User: The target is a J domain-containing protein from Pentapetalae, possibly just one domain of it: MLELDKNYEIQDENLERKYKDWQKKLHPDLVHSKSQREREYAAEQSARVIEAYRTLTNPLSRAIYILKLEGIDVNEEETVSDPELLTEIMEIREAVEDAADSKALNEILSPVQEKLIQWSMSFANTFRNQKFDEALNCIRRMTYYDRVNKEIMKKL

The starting binder is a nanobody: QVQLVEYGGGSVQAGGYLRLSCVASGSISSIKAFGWYRQAPGKERELVASIARGGSTGYADSVKGRFTISRDNAKNTVYLQMNSLKPEDTAVYYCAAATSRFFTLDYWGQGTQVTVSS

Computed backbone of the complex, before any changes:
Amino acid sequence: MLELDKNYEIQDENLERKYKDWQKKLHPDLVHSKSQREREYAAEQSARVIEAYRTLTNPLSRAIYILKLEGIDVNEEETVSDPELLTEIMEIREAVEDAADSKALNEILSPVQEKLIQWSMSFANTFRNQKFDEALNCIRRMTYYDRVNKEIMKKL
Amino acid sequence: QVQLVEYGGGSVQAGGYLRLSCVASGSISSIKAFGWYRQAPGKERELVASIARGGSTGYADSVKGRFTISRDNAKNTVYLQMNSLKPEDTAVYYCAAATSRFFTLDYWGQGTQVTVSS
Repeated sequence: MLELDKNYEIQDENLERKYKDWQKKLHPDLVHSKSQREREYAAEQSARVIEAYRTLTNPLSRAIYILKLEGIDVNEEETVSDPELLTEIMEIREAVEDAADSKALNEILSPVQEKLIQWSMSFANTFRNQKFDEALNCIRRMTYYDRVNKEIMKKL
Repeated sequence: QVQLVEYGGGSVQAGGYLRLSCVASGSISSIKAFGWYRQAPGKERELVASIARGGSTGYADSVKGRFTISRDNAKNTVYLQMNSLKPEDTAVYYCAAATSRFFTLDYWGQGTQVTVSS
């Protein structure tokens, strides 16, 4: 539907344009004269397009999706044996808990998003080079930063 | 739009050094991270080093301890200092930039050749 294959590296304008084109085709104004069954089908396809877009615009969910296309299931419950990472994440969470306002939260958010970006670059590289064990390691680290990113965004 | 231009490629003997630079222009405020990539003939492009806007760096195992990525915010320039060069480092080196939206490398330079002779 969004016609995205195993290529993790996607141009922003291409993905957003495809999303907007699909939303136009499925917009209620263009299907209002159809039967109830046809309108229900269009609404279902619109919901699928929206979910696909959200999946592809998040680096962790896109990485998990692309590995699934290779037949590799990611265990999101798997913990990491990396004391330095776990300490870093705990310190970030303490800072989030102690933050007094949105300015303090945004100061914590920026480094978290930068780490998520760098690990996603490493994922794209290891996946392209078919180093799937290393790609899984990237996903496990991205999972921690993505969770904290979402925690901060909820408080904003 | 962002434009990236690489400088500093060339030929050196094994054990030598080079410093690559990547000058960014245009809408550079949207860039969250830069990467140096390389591609040898017949091989896949690989990430060599990355640097985030906030200064956090990452390196491929094959270059760790030999290469250093850095940036000069005043000049909008990212550097790759390459020491103890090996013939295996021979490749076209590309600068790339990632934006905040989709974590993709939206912008690439034209590349600069690095040749290390034994």

Where do they meet?

Advisor: With each chain numbered sequentially, the nanobody's CDR2 lies against target Glu114, Lys115 and Gln118, on a helical surface. CDR1 touches target Ile117, and the framework reaches target Met121, Asn125 and Arg128. CDR3 covers a patch including target Asp12, Pro59, Arg62 and Leu116.

All structures and binding effects here are computed, not measured. Each step edits the template, meaning the best nanobody so far.

User: What does Ile51Ala/Arg53Tyr do?

Advisor: It is predicted to weaken binding greatly. In the template, these CDR2 residues only graze target Gln118 and Glu114, respectively. The variant has no reliable placement on the target, so contacts cannot explain the loss.

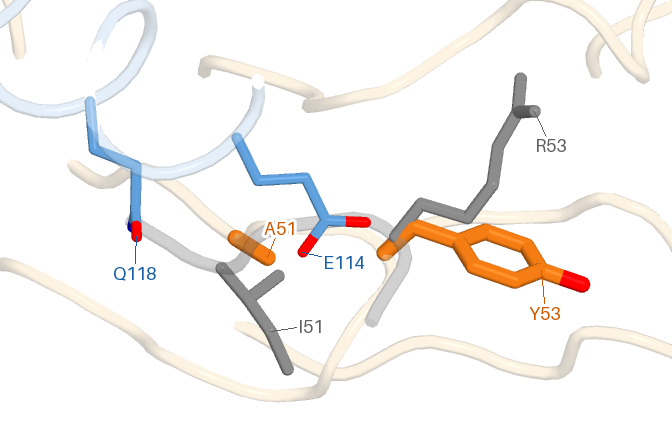
Ile51Ala/Arg53Tyr near target Glu114 and Gln118, with old side chains gray, new ones orange and target residues blue. These views use one predicted model apiece and draw its polar contacts as dashes; a bond that most other predictions lack is treated as absent in the text.

User: And Ile51Asn/Arg53Lys at the same positions?

Advisor: This is also a large predicted loss, without a dependable pose. Lysine keeps the positive charge, so charge alone does not rescue the pair. Ile51 may support the loop from within, a job ill suited to alanine or asparagine, but that is an inference.

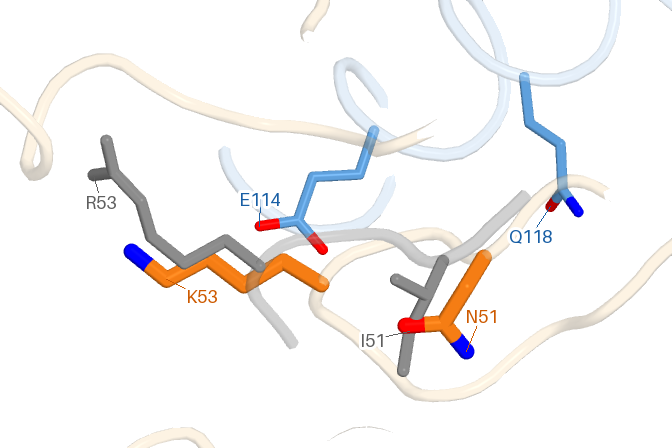
Ile51Asn/Arg53Lys beside target Glu114 and Gln118.

User: How about Gly54Arg/Arg101Tyr?

Advisor: The pair is predicted to be strongly deleterious. Gly54 in CDR2 hydrogen-bonds through its backbone to target Glu114, and Arg101 in CDR3 forms a salt bridge with target Glu16. Tyrosine cannot supply that charge, but the new pose is too uncertain to assign blame.

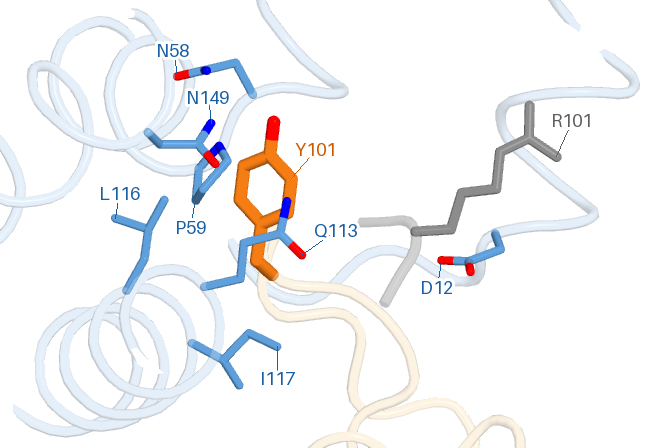
Arg101Tyr, overlaid on the template's pose, near target Asp12, Pro59 and Ile117.

User: What happens with Gly54Thr/Gly58Leu?

Advisor: It is predicted to strengthen binding, and becomes the template. Thr54 keeps the backbone bond to target Glu114, adds a side-chain hydrogen bond to it, and rests against target Pro111. Where Gly58 only brushed target Gln118, leucine packs against both Gln118 and Trp119.

Filling space beside these CDR2 glycines plausibly outweighs the costs, which include binder Asp61 approaching the like-charged target Glu134. Neither edit can be credited alone.

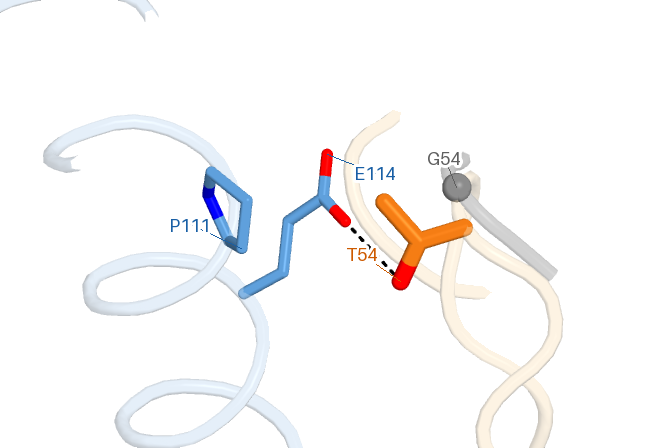
Gly54Thr with target Pro111 and Glu114.

User: What about Ala33Val/Leu105Pro?

Advisor: This is a large predicted gain, and both edits join the template. In CDR1, Ala33 scarcely reached target Ile117, Gln118 and Met121, whereas the larger, branched valine fits against them. Pro105 in CDR3 keeps leucine's faint contact with target Met121 and gives up the one with Glu9.

Binder Phe102 also gains packing on target Pro59, Leu116 and Ile117, although Thr54 loses its hydrogen bonding to target Glu114. Proline may stiffen CDR3 in a useful shape, but its share cannot be separated from valine's.

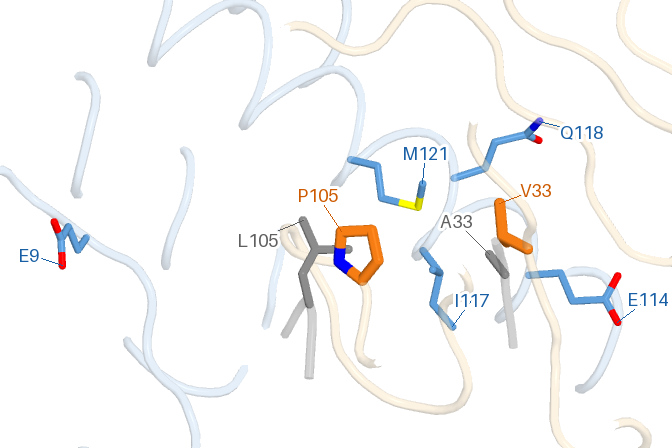
Ala33Val/Leu105Pro with target Glu9, Ile117, Gln118 and Met121.

User: How does Phe102Arg/Phe103Leu fare?

Advisor: It is predicted to be harmful. In CDR3, Phe102 covers target Pro59, Leu116, Ile117 and Ser120, while arginine merely skims Glu16 and Ser120. Phe103 sits among target Pro59, Arg62, Ala63, Ser120, Phe123 and Ala124, with a backbone hydrogen bond to Ser120. Leucine loses that bond and the contacts with Ala63, Phe123 and Ala124, probably leaving this largely nonpolar patch underfilled.

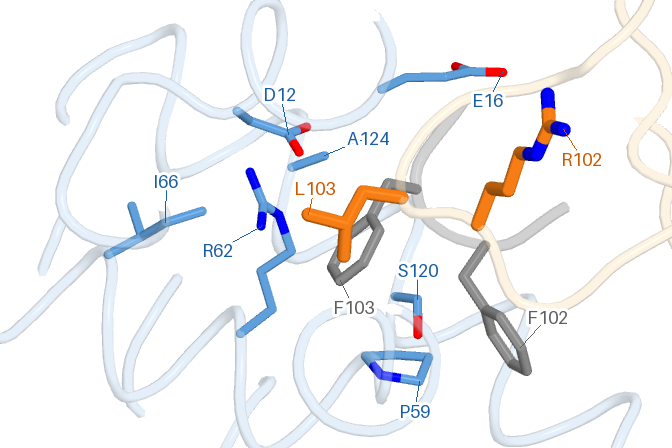
Phe102Arg/Phe103Leu near target Glu16, Pro59, Arg62 and Ser120.

User: And Val33Phe/Phe103Asp?

Advisor: Binding is predicted to weaken sharply. Phe33 keeps valine's partners and adds target Glu114, but binder Lys32 and Tyr37 lose packing, which suggests crowding. Asp103 hydrogen-bonds to target Ser120 and the Met121 backbone, yet abandons most of the pocket the ring occupied. A short, charged side chain is probably a poor substitute there.

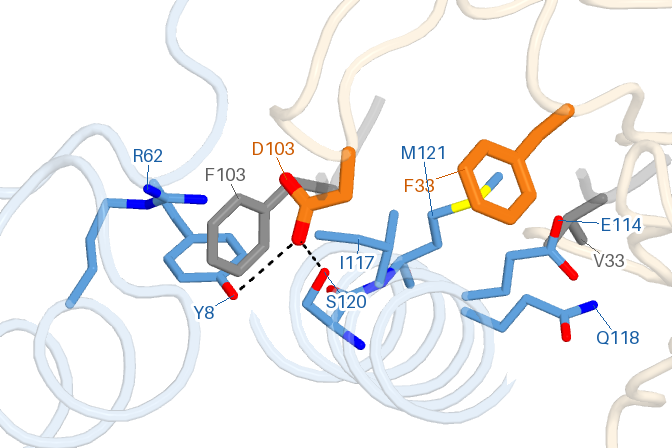
Val33Phe/Phe103Asp with target Arg62, Ile117, Ser120 and Met121.

User: What comes of Arg53Pro/Pro105Asp?

Advisor: It is predicted to be very harmful. In the current template, Arg53 forms a salt bridge with target Glu114; proline still touches that residue but cannot pair with its charge. Asp105, like proline, hardly contacts target Met121, yet binder Phe102 comes away from target Leu116 and Ile117. Both the lost charge pair and a shifted CDR3 could contribute.

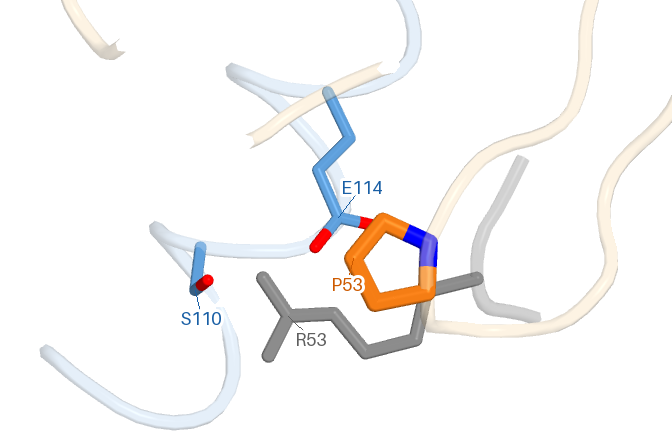
Arg53Pro beside target Ser110 and Glu114.

User: What is the effect of Ser56Tyr/Pro105Leu?

Advisor: The effect is predicted to be deleterious. In CDR2, Tyr56 trades serine's hydrogen bond to target Lys115 for packing, while keeping the backbone bond to target Gln118. The restored Leu105 packs against target Met121, but binder Phe102 loses target Pro59 and Leu116. That fits the idea that proline helps through loop shape more than direct contact.

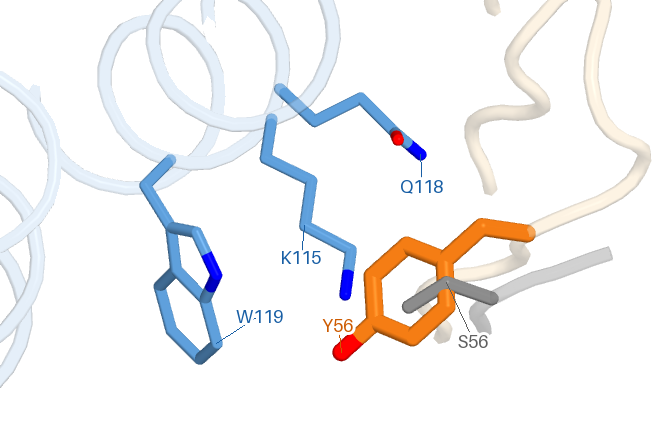
Ser56Tyr with target Lys115, Gln118 and Trp119.

User: How about Ser50Arg/Phe103Leu?

Advisor: The result is a large predicted loss, and no trustworthy complex emerges. Ser50 in CDR2 hydrogen-bonds to target Gln118 through both side chain and backbone, and arginine may not fit there. Leu103 still allowed a pose alongside Arg102, which casts suspicion on Arg50 without isolating it.

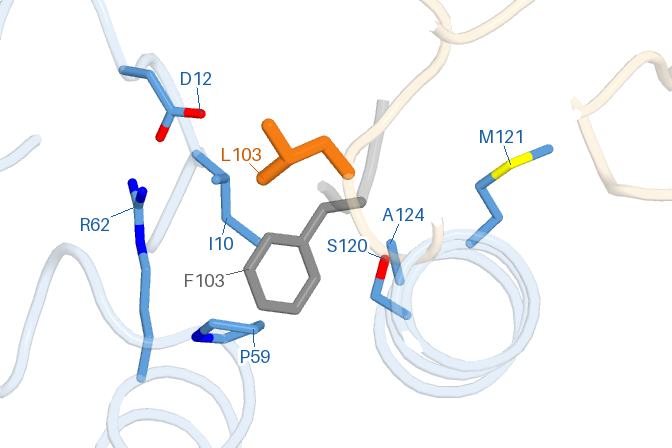
Phe103Leu, overlaid on the template's pose, near target Pro59, Arg62 and Ser120.

User: And Ser50Gly/Arg53Lys?

Advisor: These are predicted to weaken binding severely, again leaving the pose unresolved. Glycine removes the hydroxyl that bonds to target Gln118, and lysine may not reproduce arginine's geometry against target Glu114. If position 50 is responsible, avoiding bulk is not enough, and the hydroxyl itself may matter.

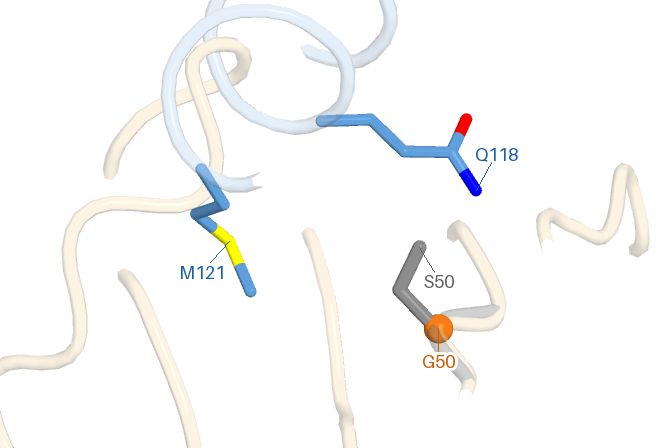
Ser50Gly, overlaid on the template's pose, beside target Gln118 and Met121.

User: What does Leu58Asp/Arg101Asp do?

Advisor: It is predicted to weaken binding. Asp58 gains a hydrogen bond to target Ser122 but gives up leucine's packing on Gln118 and Trp119. Arg101, which pairs with target Glu13 in this template, loses that salt bridge on becoming aspartate. New contacts from Asp101 to target Pro59, Ile117 and Arg62 apparently do not compensate.

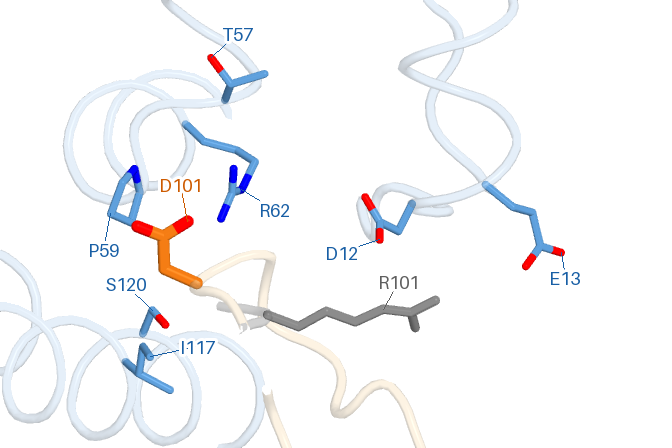
Arg101Asp near target Glu13, Pro59, Arg62 and Ile117.

User: What about Ile51Leu/Ser56Phe?

Advisor: The pair is predicted to be neutral, so the template stays. Leu51 remains hydrophobic and, like isoleucine, only grazes target Gln118. Phe56 loses the hydrogen bond to target Lys115 but lies against Lys115 and Trp119, keeping the backbone bond to Gln118. This looks like an even exchange of polar contact for packing.

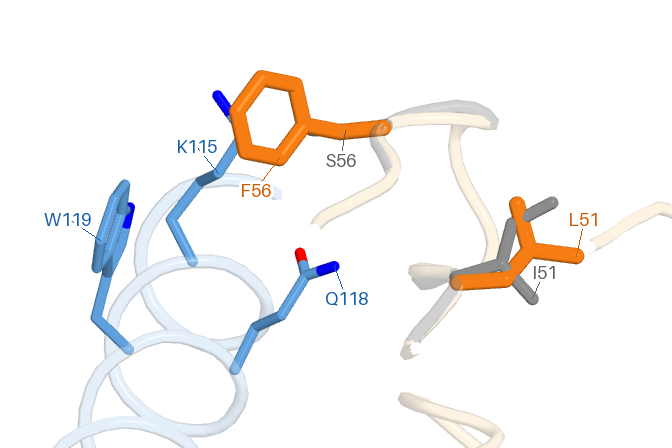
Ile51Leu/Ser56Phe with target Lys115, Gln118 and Trp119.

User: How does Ala52Gly/Arg101Tyr turn out?

Advisor: It is a predicted loss. Position 52 in CDR2 makes only marginal contact with target Glu114 and Gln118 either way. Tyr101 packs on target Pro59, Gln113, Leu116 and Ile117 and hydrogen-bonds to Gln113, but forfeits the Glu13 salt bridge.

Binder Phe102 also loses target Pro59, and binder Arg53 its salt bridge with target Glu114. The new ring may be competing for a surface that is already covered.

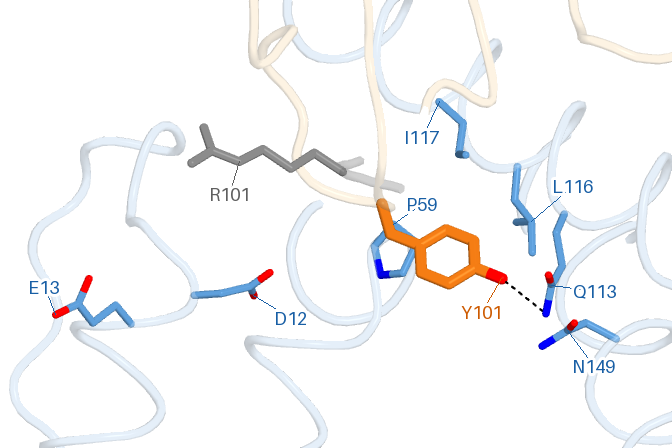
Arg101Tyr with target Glu13, Pro59, Gln113, Leu116 and Ile117.

User: And Phe102Leu/Phe103Glu?

Advisor: This combination is predicted to be deleterious. Leu102 leaves the nonpolar patch around target Leu116 and Ile117 for target Asp12. Glu103 forms a salt bridge with target Arg62 and touches Tyr8 and Ser120, but vacates most of the pocket. The charge pair seems insufficient to replace the buried rings.

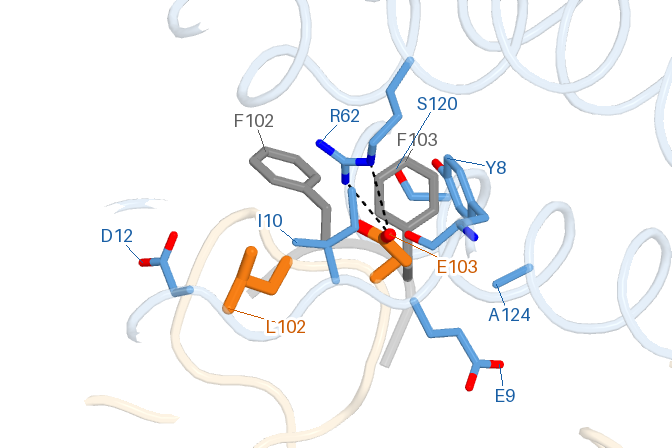
Phe102Leu/Phe103Glu near target Tyr8, Asp12, Arg62 and Ser120.

User: What happens with Ser56Thr/Phe103Leu?

Advisor: Binding is predicted to weaken. Thr56 rests on target Lys115 instead of hydrogen-bonding to it. Leu103 picks up target Tyr8 but again misses Ala63, Phe123 and Ala124, while binder Phe102 loses target Pro59, Leu116 and Ile117. Since the Lys115 bond was dispensable in the Phe56 variant, the CDR3 edit is the likelier cause.

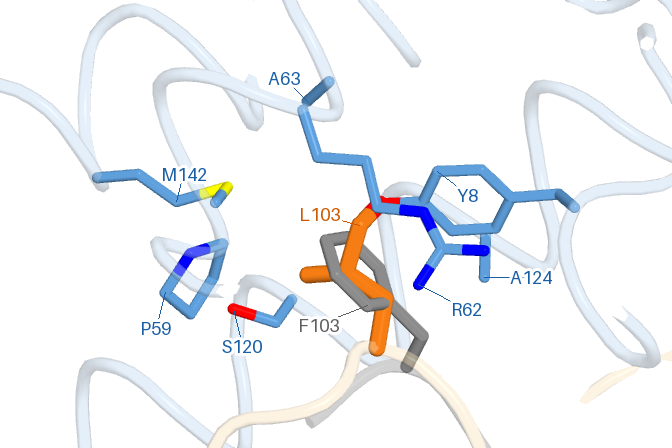
Phe103Leu with target Tyr8, Pro59, Arg62, Ala63 and Ala124.

User: How about Ser56Leu/Phe103Met?

Advisor: It is predicted to be harmful. Leu56 exchanges the hydrogen bond to target Lys115 for packing on Gln118, without reaching Trp119 as phenylalanine did. Met103 retains all of Phe103's partners, including the backbone bond to target Ser120. The contacts do not clearly explain this loss, though a flexible chain may fill the pocket less snugly than a ring.

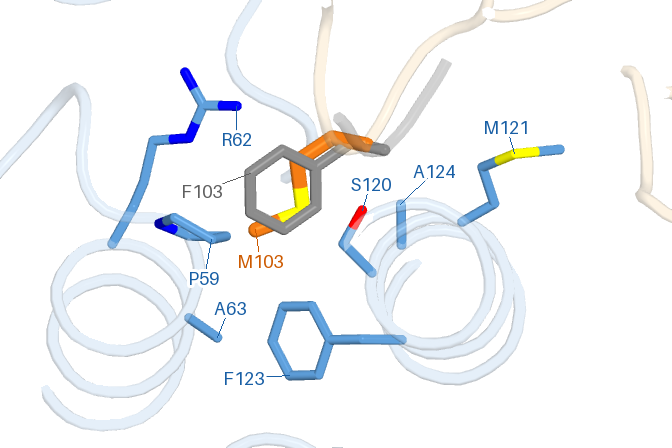
Phe103Met among target Pro59, Arg62, Ser120, Phe123 and Ala124.

User: And Ser50Tyr/Arg101Tyr?

Advisor: This is predicted to be strongly deleterious, with no credible pose. The edits replace the small serine bonded to target Gln118 and the arginine paired with target Glu13. Tyr101 allowed a pose alongside Gly52, whereas no variant at position 50 yields a reliable one, suggesting a specific need for serine.

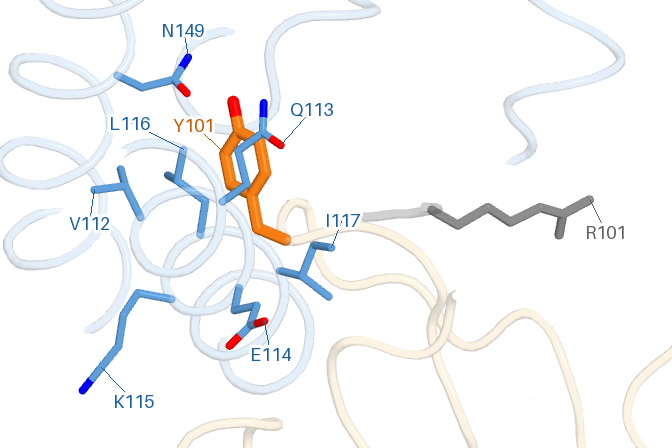
Arg101Tyr, overlaid on the template's pose, near target Gln113, Leu116 and Ile117.

User: Which design is best overall?

Advisor: The template carrying Ala33Val/Gly54Thr/Gly58Leu/Leu105Pro is best, with a confidently modelled interface and a large predicted gain over the start.

Its sequence is: QVQLVEYGGGSVQAGGYLRLSCVASGSISSIKVFGWYRQAPGKERELVASIARTGSTLYADSVKGRFTISRDNAKNTVYLQMNSLKPEDTAVYYCAAATSRFFTPDYWGQGTQVTVSS

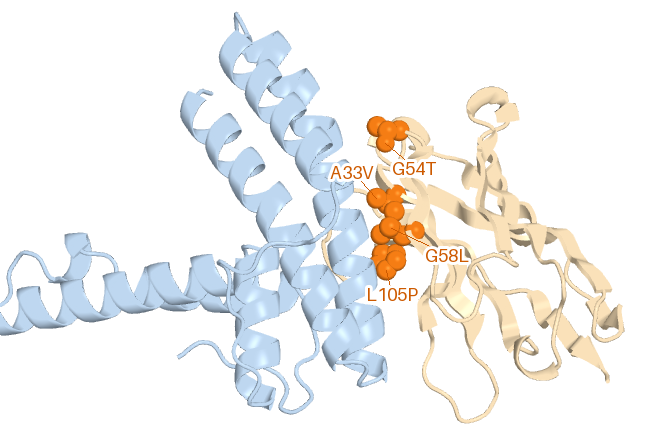
The whole final complex, with the target pale blue, the binder pale orange and side chains that differ from the start as orange spheres.

User: What does this target want from a binder?

Advisor: The predictions favor close nonpolar packing along the target helix from Pro111 to Ala124 and beside Pro59, though paired edits make each preference an inference. They favor phenylalanine at binder positions 102 and 103, covering target Leu116 and Ile117 and filling the pocket by Ala63 and Phe123, with proline at 105 perhaps shaping that loop. Valine at 33 suits target Ile117 and Met121, leucine at 58 suits target Trp119, and threonine at 54 suits target Pro111.

Among polar contacts, they favor binder Ser50 against target Gln118, and arginines at 53 and 101 facing target Glu114 and Glu13. Position 51 appears to need a sizeable hydrophobic side chain, while 56 can accept phenylalanine, at least alongside Leu51.

They disfavor replacing Ser50, putting charged or nonaromatic side chains at 102 or 103, and placing aspartate at 58, 101 or 105. A bulky ring at 33 or 101 also looks unfavorable, since its added contacts come with losses for its neighbors.